The target is a DUF2116 family Zn-ribbon domain-containing protein from Bacteroidota.

Target sequence: MPSQTQPCKHCGRAVKGRTDKRFCNDGCRNQYHNLRNSCQNNYMRQVNHLLQKNRRILAALFIGASRNKTIVHQQLADQGYQFRYYTHETKTQDGPAKFCYEYGYLPLEGDVLLILHQPSVESTIFAG

Starting minibinder sequence: MELDIKVEELADDLEEGGYKPYTFYAQRKGNEDTRYALFLPAEDEEELEERFEEAKRYFEKLLS

Structure prediction before any mutation:
Amino acid sequence: MPSQTQPCKHCGRAVKGRTDKRFCNDGCRNQYHNLRNSCQNNYMRQVNHLLQKNRRILAALFIGASRNKTIVHQQLADQGYQFRYYTHETKTQDGPAKFCYEYGYLPLEGDVLLILHQPSVESTIFAG
Amino acid sequence: MELDIKVEELADDLEEGGYKPYTFYAQRKGNEDTRYALFLPAEDEEELEERFEEAKRYFEKLLS
Repeated sequence: MPSQTQPCKHCGRAVKGRTDKRFCNDGCRNQYHNLRNSCQNNYMRQVNHLLQKNRRILAALFIGASRNKTIVHQQLADQGYQFRYYTHETKTQDGPAKFCYEYGYLPLEGDVLLILHQPSVESTIFAG
Repeated sequence: MELDIKVEELADDLEEGGYKPYTFYAQRKGNEDTRYALFLPAEDEEELEERFEEAKRYFEKLLS
């Protein structure tokens, strides 16, 4: 029965032993985890930055609008808003509203977005 | 607290660094209107399992 050789997750060489052994030695294990931690931290920092930028854009639009809290989708995109990233979304009768922390938007007809503010105790939830 | 957690690969914002972004979603049980998102990278199945446990802890802290 073939069974017990797994490639080392860091260097790729065969690792003999129990099926749960995943590294040649502590050195390979440590280097693997250091590289992965560094990559993960960079990615998470980038996403957090984009979420905060999105929040600031929405906040400025919401606070600056005197009557209609609306904007055309392209105008929001032109300010650098990143539509892929959000903290949560909520279904409404008019469709899903997407939020970056306490500010969000709801798509309306035509490429128009309604800017929303969700004042809540939840603004501290996302502080991490 | 009771959470439903799901994971999806969303590949339309691919990084050139060789890892793939995943989106983890959570909803409170009984609240189908609001879902929360967490974006984490993973390279293989073992790492994805680790990210799922991390996402679970994150959502439990976030929504408790």

Every structure and binding outcome here is computed, and none has been measured.

We begin with Y19K+A37P. The binder's Tyr19, in a loop, rests on target Tyr43, while its strand residue Ala37 touches target Tyr86 and pairs backbones with Thr87. The design is expected to be a weaker binder, so the start remains the parent sequence, the best so far. Lys19 finds no steady partner, and Pro37 touches target Tyr86 and Thr87 without the hydrogen bond. Proline lacks the amide hydrogen used in strand pairing, a likely cause, though either substitution could contribute.

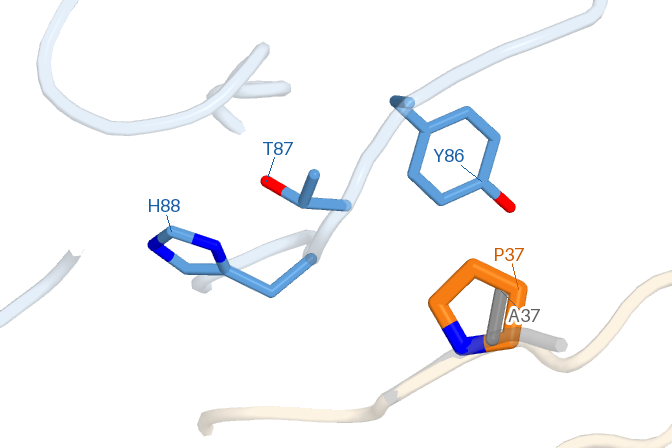
A37P beside target Tyr86, Thr87 and His88, with the old side chain gray, the new one orange and target residues blue. Throughout, dashed lines are the polar contacts of just the one model drawn; the description keeps to bonds found in a majority of the models.

L38H changes the next residue along that binder strand, a leucine with no steady target contact. The result is a predicted gain, and L38H joins the parent sequence. His38 makes no lasting contact either, although binder Phe39 shifts from target Tyr86 to Tyr43. The benefit may therefore be indirect.

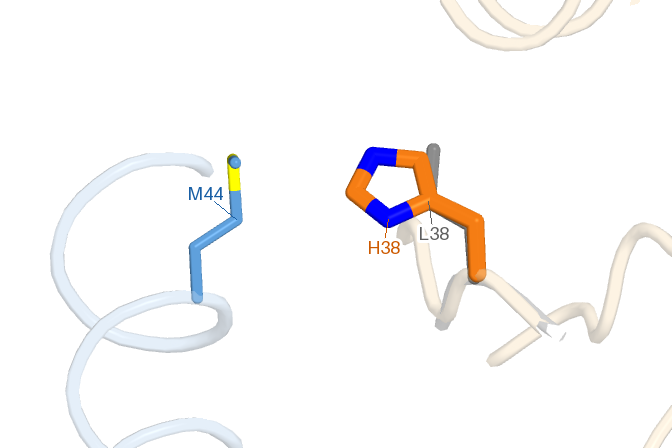
L38H near target Met44.

In D13V+Y36H, we replace the binder's loop residue Asp13, salt-bridged to target Arg84, and its strand residue Tyr36, which lies against target His88. The score is about level, and neither substitution stays. Val13 only grazes Arg84, while His36 keeps the His88 contact. That salt bridge seems dispensable, unless the two changes offset each other.

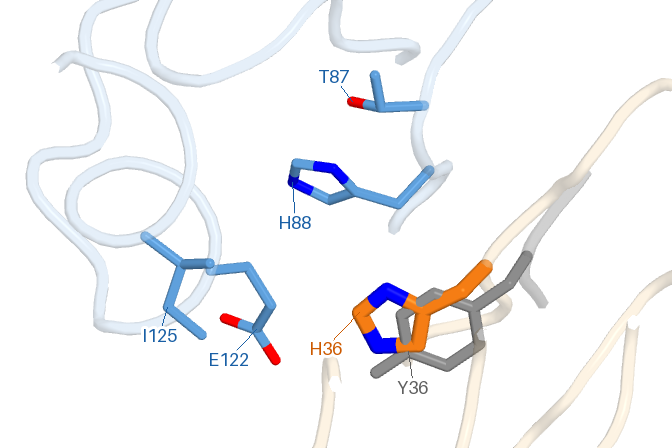
Y36H with target Thr87, His88, Glu122 and Ile125.

Y36F+F39V alters two rings on the binder strand: Tyr36, on target His88, and Phe39, among target Tyr43, Val47 and Tyr85. This design is inferior by the score and is dropped. Phe36 adds contacts with target Ile125 and Phe126, but Val39 no longer reaches Tyr43. The likelier cost is valine underfilling that hydrophobic patch, though the effects are not separated.

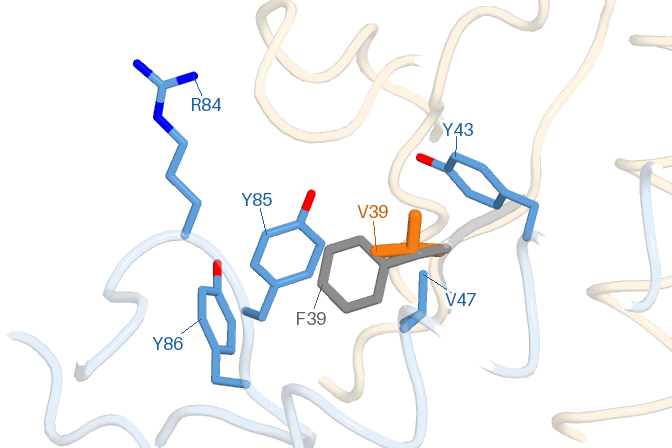
F39V among target Tyr43, Val47 and Tyr85.

Now take E46Y, in the binder's helix, where Glu46 only brushes target Arg22. Predicted binding hardly moves, so the parent sequence stands. Tyr46 has no steady partner, and target Arg36 trades contact with binder Glu47 for a salt bridge with binder Glu43. The ring apparently finds nothing to settle against.

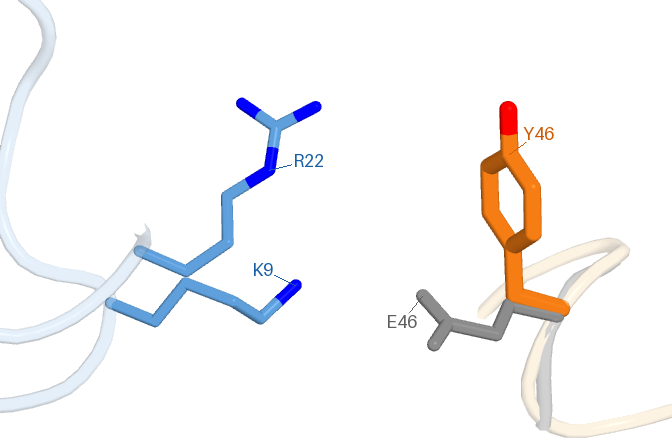
E46Y near target Lys9 and Arg22.

F39P changes only the binder's Phe39, the ring against target Tyr43, Val47 and Tyr85. We get a predicted loss and discard it. Pro39 retains just Val47, and the binder's Leu10 and Pro21 come away from target Arg84 and Tyr43, respectively. This position matters in its own right, probably because proline both covers less surface and fits a strand poorly.

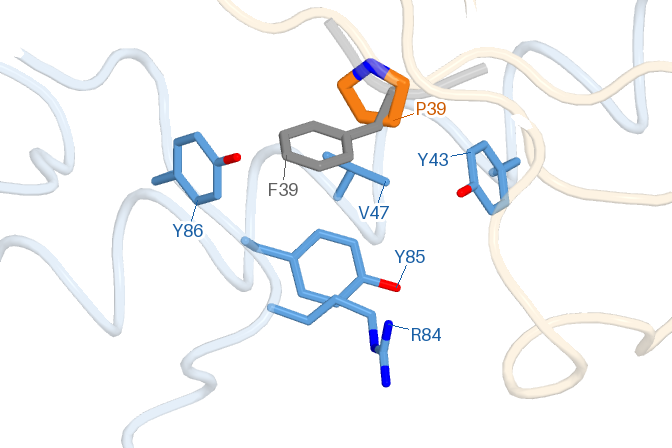
F39P facing target Tyr43, Val47 and Tyr85.

Next comes T34V+E50L. The binder's strand residue Thr34 touches target His88 and hydrogen-bonds to Thr90, and its helix residue Glu50 forms a salt bridge with target Arg36. The design is expected to bind about as well as the parent sequence, which stays. Val34 still meets His88, but both polar links disappear. A new bridge from binder Glu43 to Arg36 may compensate.

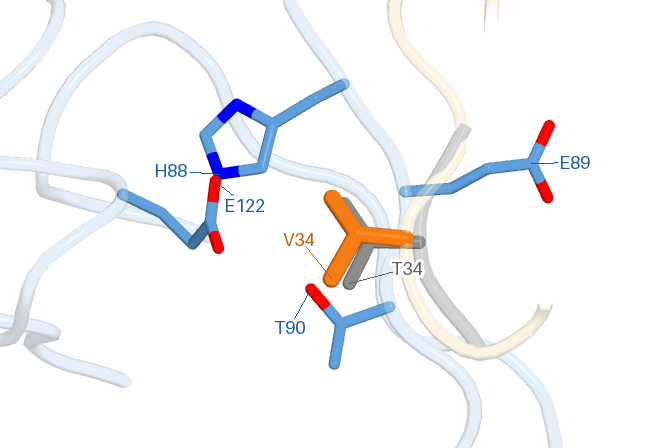
T34V alongside target His88, Glu89 and Thr90.

D33T+A37W involves two binder residues that pair backbones with the target: Asp33, in a loop, with Lys91, and Ala37 with Thr87. The alanine also touches target Tyr86. The predicted loss is large, and the pair is rejected. Both backbone bonds survive, and Trp37 even adds target His88, so the contacts do not readily explain it. Such a bulky ring may strain the fit between the strands.

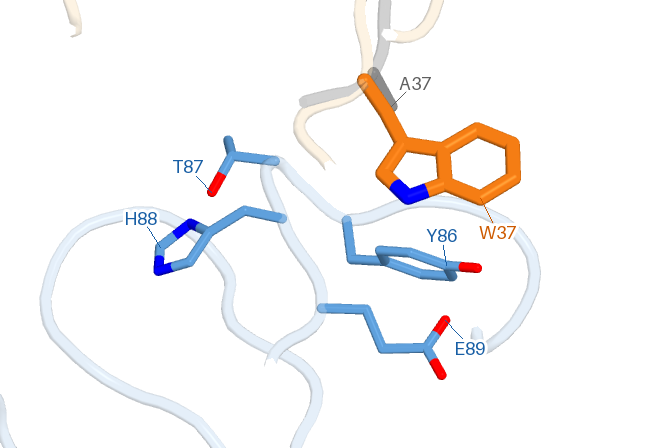
A37W beside target Tyr86, Thr87, His88 and Glu89.

With Y19F+P41I, we change the binder's Tyr19, on target Tyr43, and its strand residue Pro41, on target Gln40 and Tyr43. This design is superior by the score and becomes the parent sequence. Phe19 moves to target Arg36 and Cys39. Ile41 keeps proline's partners, adds Cys39 and makes a backbone hydrogen bond to Gln40. Removing proline frees an amide, and isoleucine plausibly fits the target helix well, but neither substitution can take sole credit.

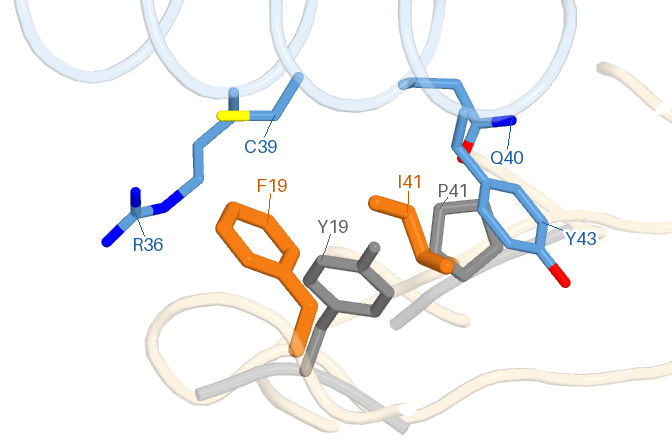
Y19F+P41I against target Arg36, Cys39, Gln40 and Tyr43.

F39H+R51W replaces the binder's Phe39, now on target Val47 and Tyr85, and its helix residue Arg51, which hydrogen-bonds to target Asn37 and touches Gln40. A weaker binder is expected, so neither is kept. His39 adds target Tyr43 and a hydrogen bond to the Tyr86 backbone, and Trp51 lies on target Arg36 and Gln40. A polar ring in a hydrophobic patch may cost more than it earns, and losing Arg51's hydrogen bond could also hurt.

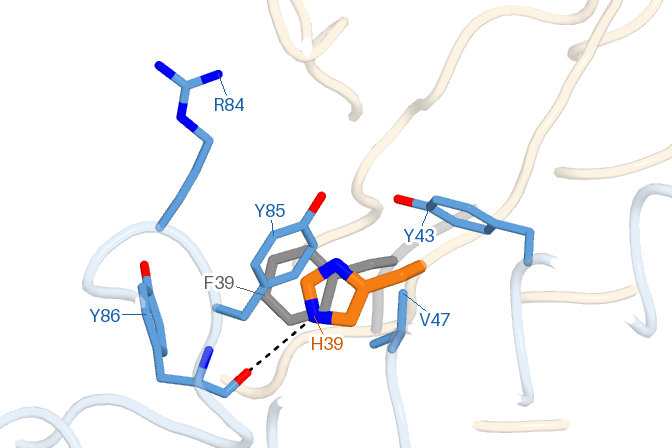
F39H with target Tyr43, Val47, Tyr85 and Tyr86.

L10F enlarges a binder loop residue that just skims target Arg84. There is no clear predicted change, and leucine stays. Phe10 does settle on Arg84, but binder Asp12 loses its salt bridge to that arginine, perhaps an even trade.

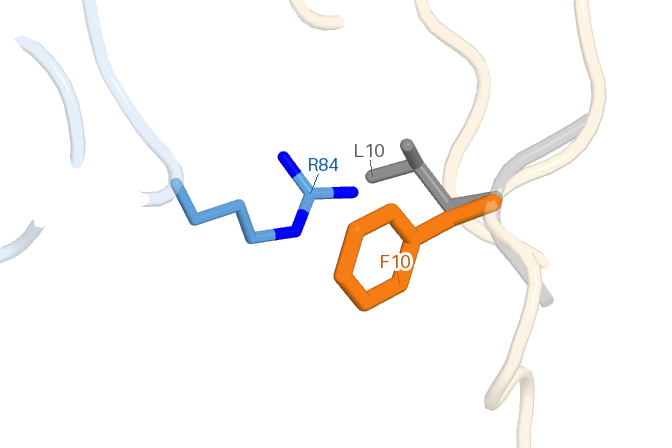
L10F next to target Arg84.

Y25F removes the hydroxyl from Tyr25, on another binder strand, which leans on target Tyr86 and hydrogen-bonds to it. By the score it is roughly a tie, leaving the parent sequence in place. Phe25 keeps the ring contact without the bond, suggesting that the hydroxyl adds little.

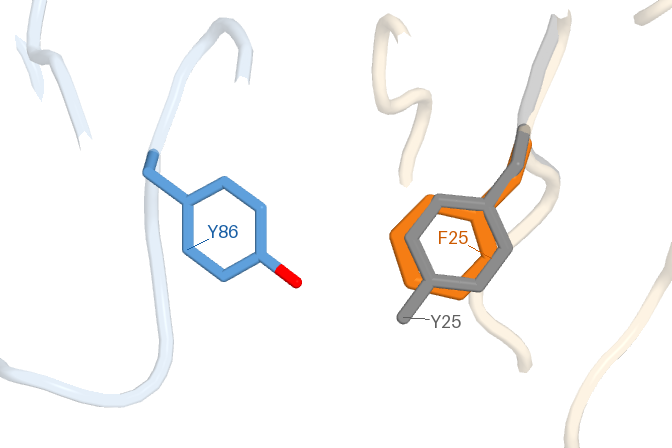
Y25F against target Tyr86.

Consider E16N+E43M, both in binder loops. Glu16 has no steady partner, and Glu43 is salt-bridged to target Arg36. The design is expected to be a stronger binder, and both substitutions enter the parent sequence. The new side chains make only glancing contact, Asn16 with target Cys39 and Tyr43, and Met43 with target Tyr32. Elsewhere, binder Ala11 gains a backbone hydrogen bond to target Arg84, and binder Asp12 exchanges its Arg84 salt bridge for hydrogen bonds to target Tyr43 and Tyr85. The gain may come from this loop resettling.

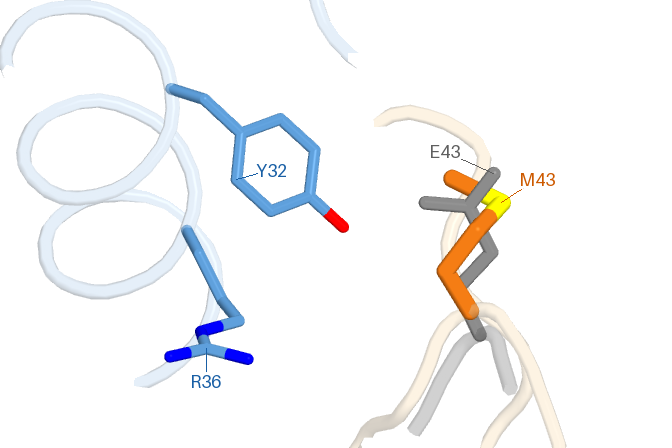
E43M near target Tyr32 and Arg36.

F39M+I41W returns to the pairing strand, where binder Phe39 contacts target Val47 and Tyr85, and binder Ile41 contacts target Cys39, Gln40 and Tyr43. Both backbones hydrogen-bond to Gln40. The design is far inferior by the score and is set aside. Met39 picks up Tyr43 but loses Val47 and its Gln40 bond. Trp41 keeps its bond but lies only against Tyr43, and binder Phe19 leaves target Tyr32 and Arg36. A flexible chain and an oversized ring probably disturb a close fit, in unknown shares.

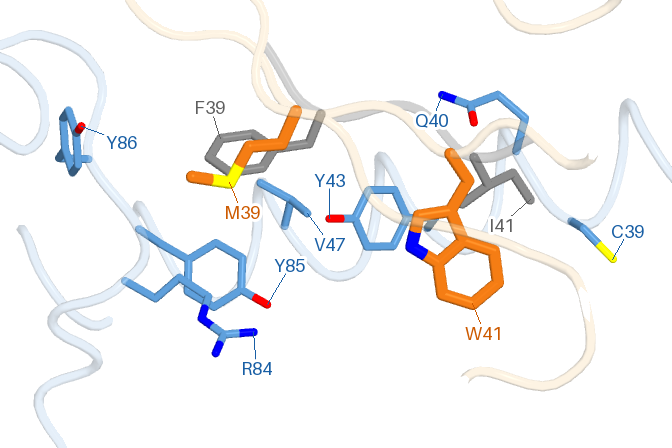
F39M+I41W among target Cys39, Gln40, Tyr43, Val47 and Tyr85.

G17F+D33R changes two binder loop residues: Gly17, faintly touching target Cys39, and Asp33, backbone-paired with target Lys91. Predicted binding is much the same, and the pair is not adopted. Phe17 rests on target Cys39 and Asn42 to no evident benefit. Arg33 keeps the backbone bond, as threonine did, so that link appears indifferent to the side chain.

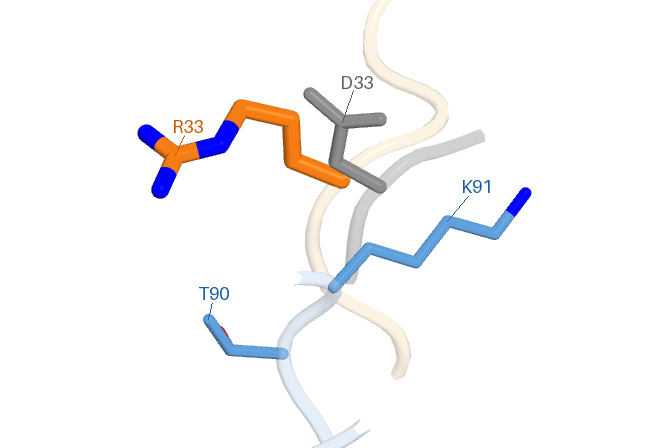
D33R beside target Thr90 and Lys91.

In R35Q, the binder strand gives up an arginine that hydrogen-bonds to target Tyr86 and holds Glu89 through both a salt bridge and backbone pairing. Neither gain nor loss is predicted, and Arg35 remains. Gln35 preserves only the backbone bond, which may be the part that counts.

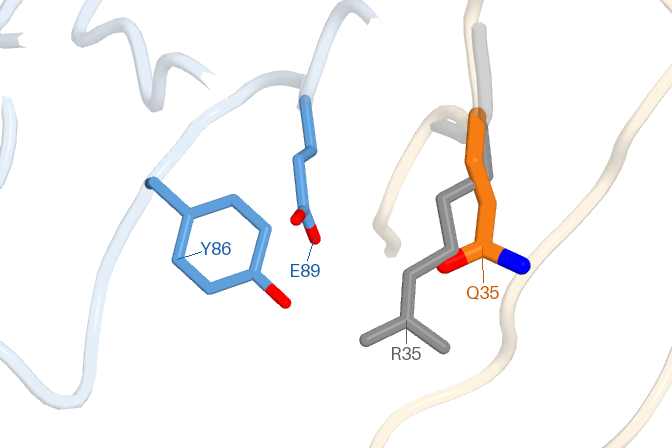
R35Q with target Tyr86 and Glu89.

A11W+P21W replaces the binder's loop residue Ala11, whose backbone bonds to target Arg84, and its strand residue Pro21, on target Tyr43. We expect a much weaker binder and keep the parent sequence. Each tryptophan touches its predecessor's partner, but the Arg84 hydrogen bond goes. Binder Asp12 also loses its bonds to target Tyr43 and Tyr85, and binder Leu14 leaves target Gln46. The added bulk likely displaces the loop.

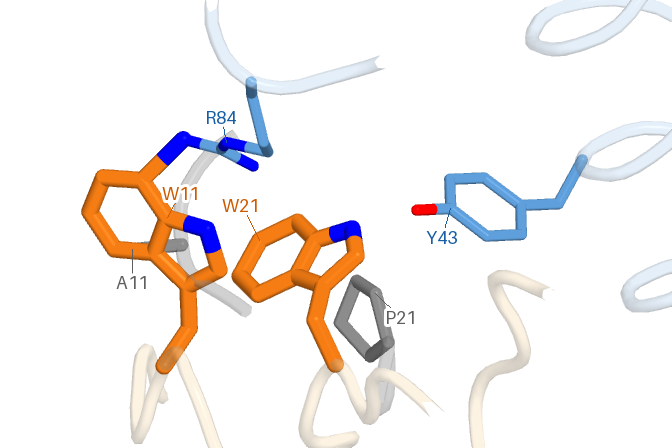
A11W+P21W by target Arg84 and Tyr43.

The best design overall carries E16N+Y19F+L38H+P41I+E43M. It is far superior to the start by the score, and its interface is predicted with confidence.

Final sequence: MELDIKVEELADDLENGGFKPYTFYAQRKGNEDTRYAHFLIAMDEEELEERFEEAKRYFEKLLS

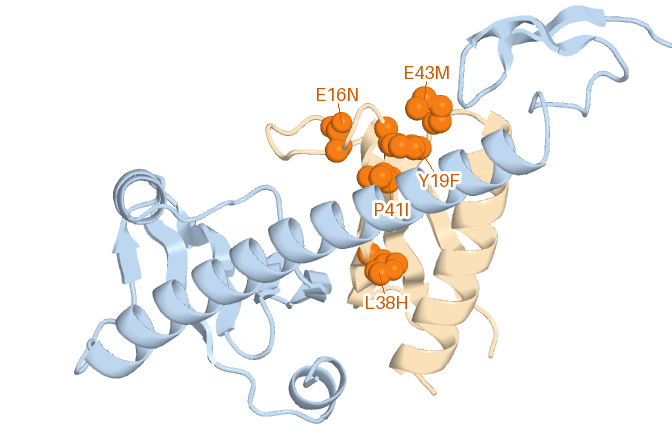
The whole final complex, with the target pale blue, the binder pale orange and side chains that differ from the start as orange spheres.

So what does this target want? The predictions favor a binder that pairs backbones with target Thr87, Glu89 and Lys91, through binder positions 37, 35 and 33. Side chains at 33 through 36 tolerate the changes tried, while 37 seems best kept small and able to hydrogen-bond.

Against the target helix, they favor well-fitted hydrophobic side chains: binder Phe39 on target Val47 and nearby Tyr85, and binder Ile41 together with Phe19 along the stretch from target Tyr32 to Tyr43. They also favor histidine at binder position 38, which ends up on target Met44, and the binder's Asn16 and Met43 as a pair, with its Ala11 and Asp12 free to hydrogen-bond to target Arg84, Tyr43 and Tyr85.

The predictions argue against replacing binder Phe39 or putting proline into the pairing strand. They also disfavor the designs with tryptophan at binder positions 11, 21, 37, 41 or 51, though each came with a second substitution. Individual salt bridges appear replaceable, and extra contacts alone do not promise a predicted gain.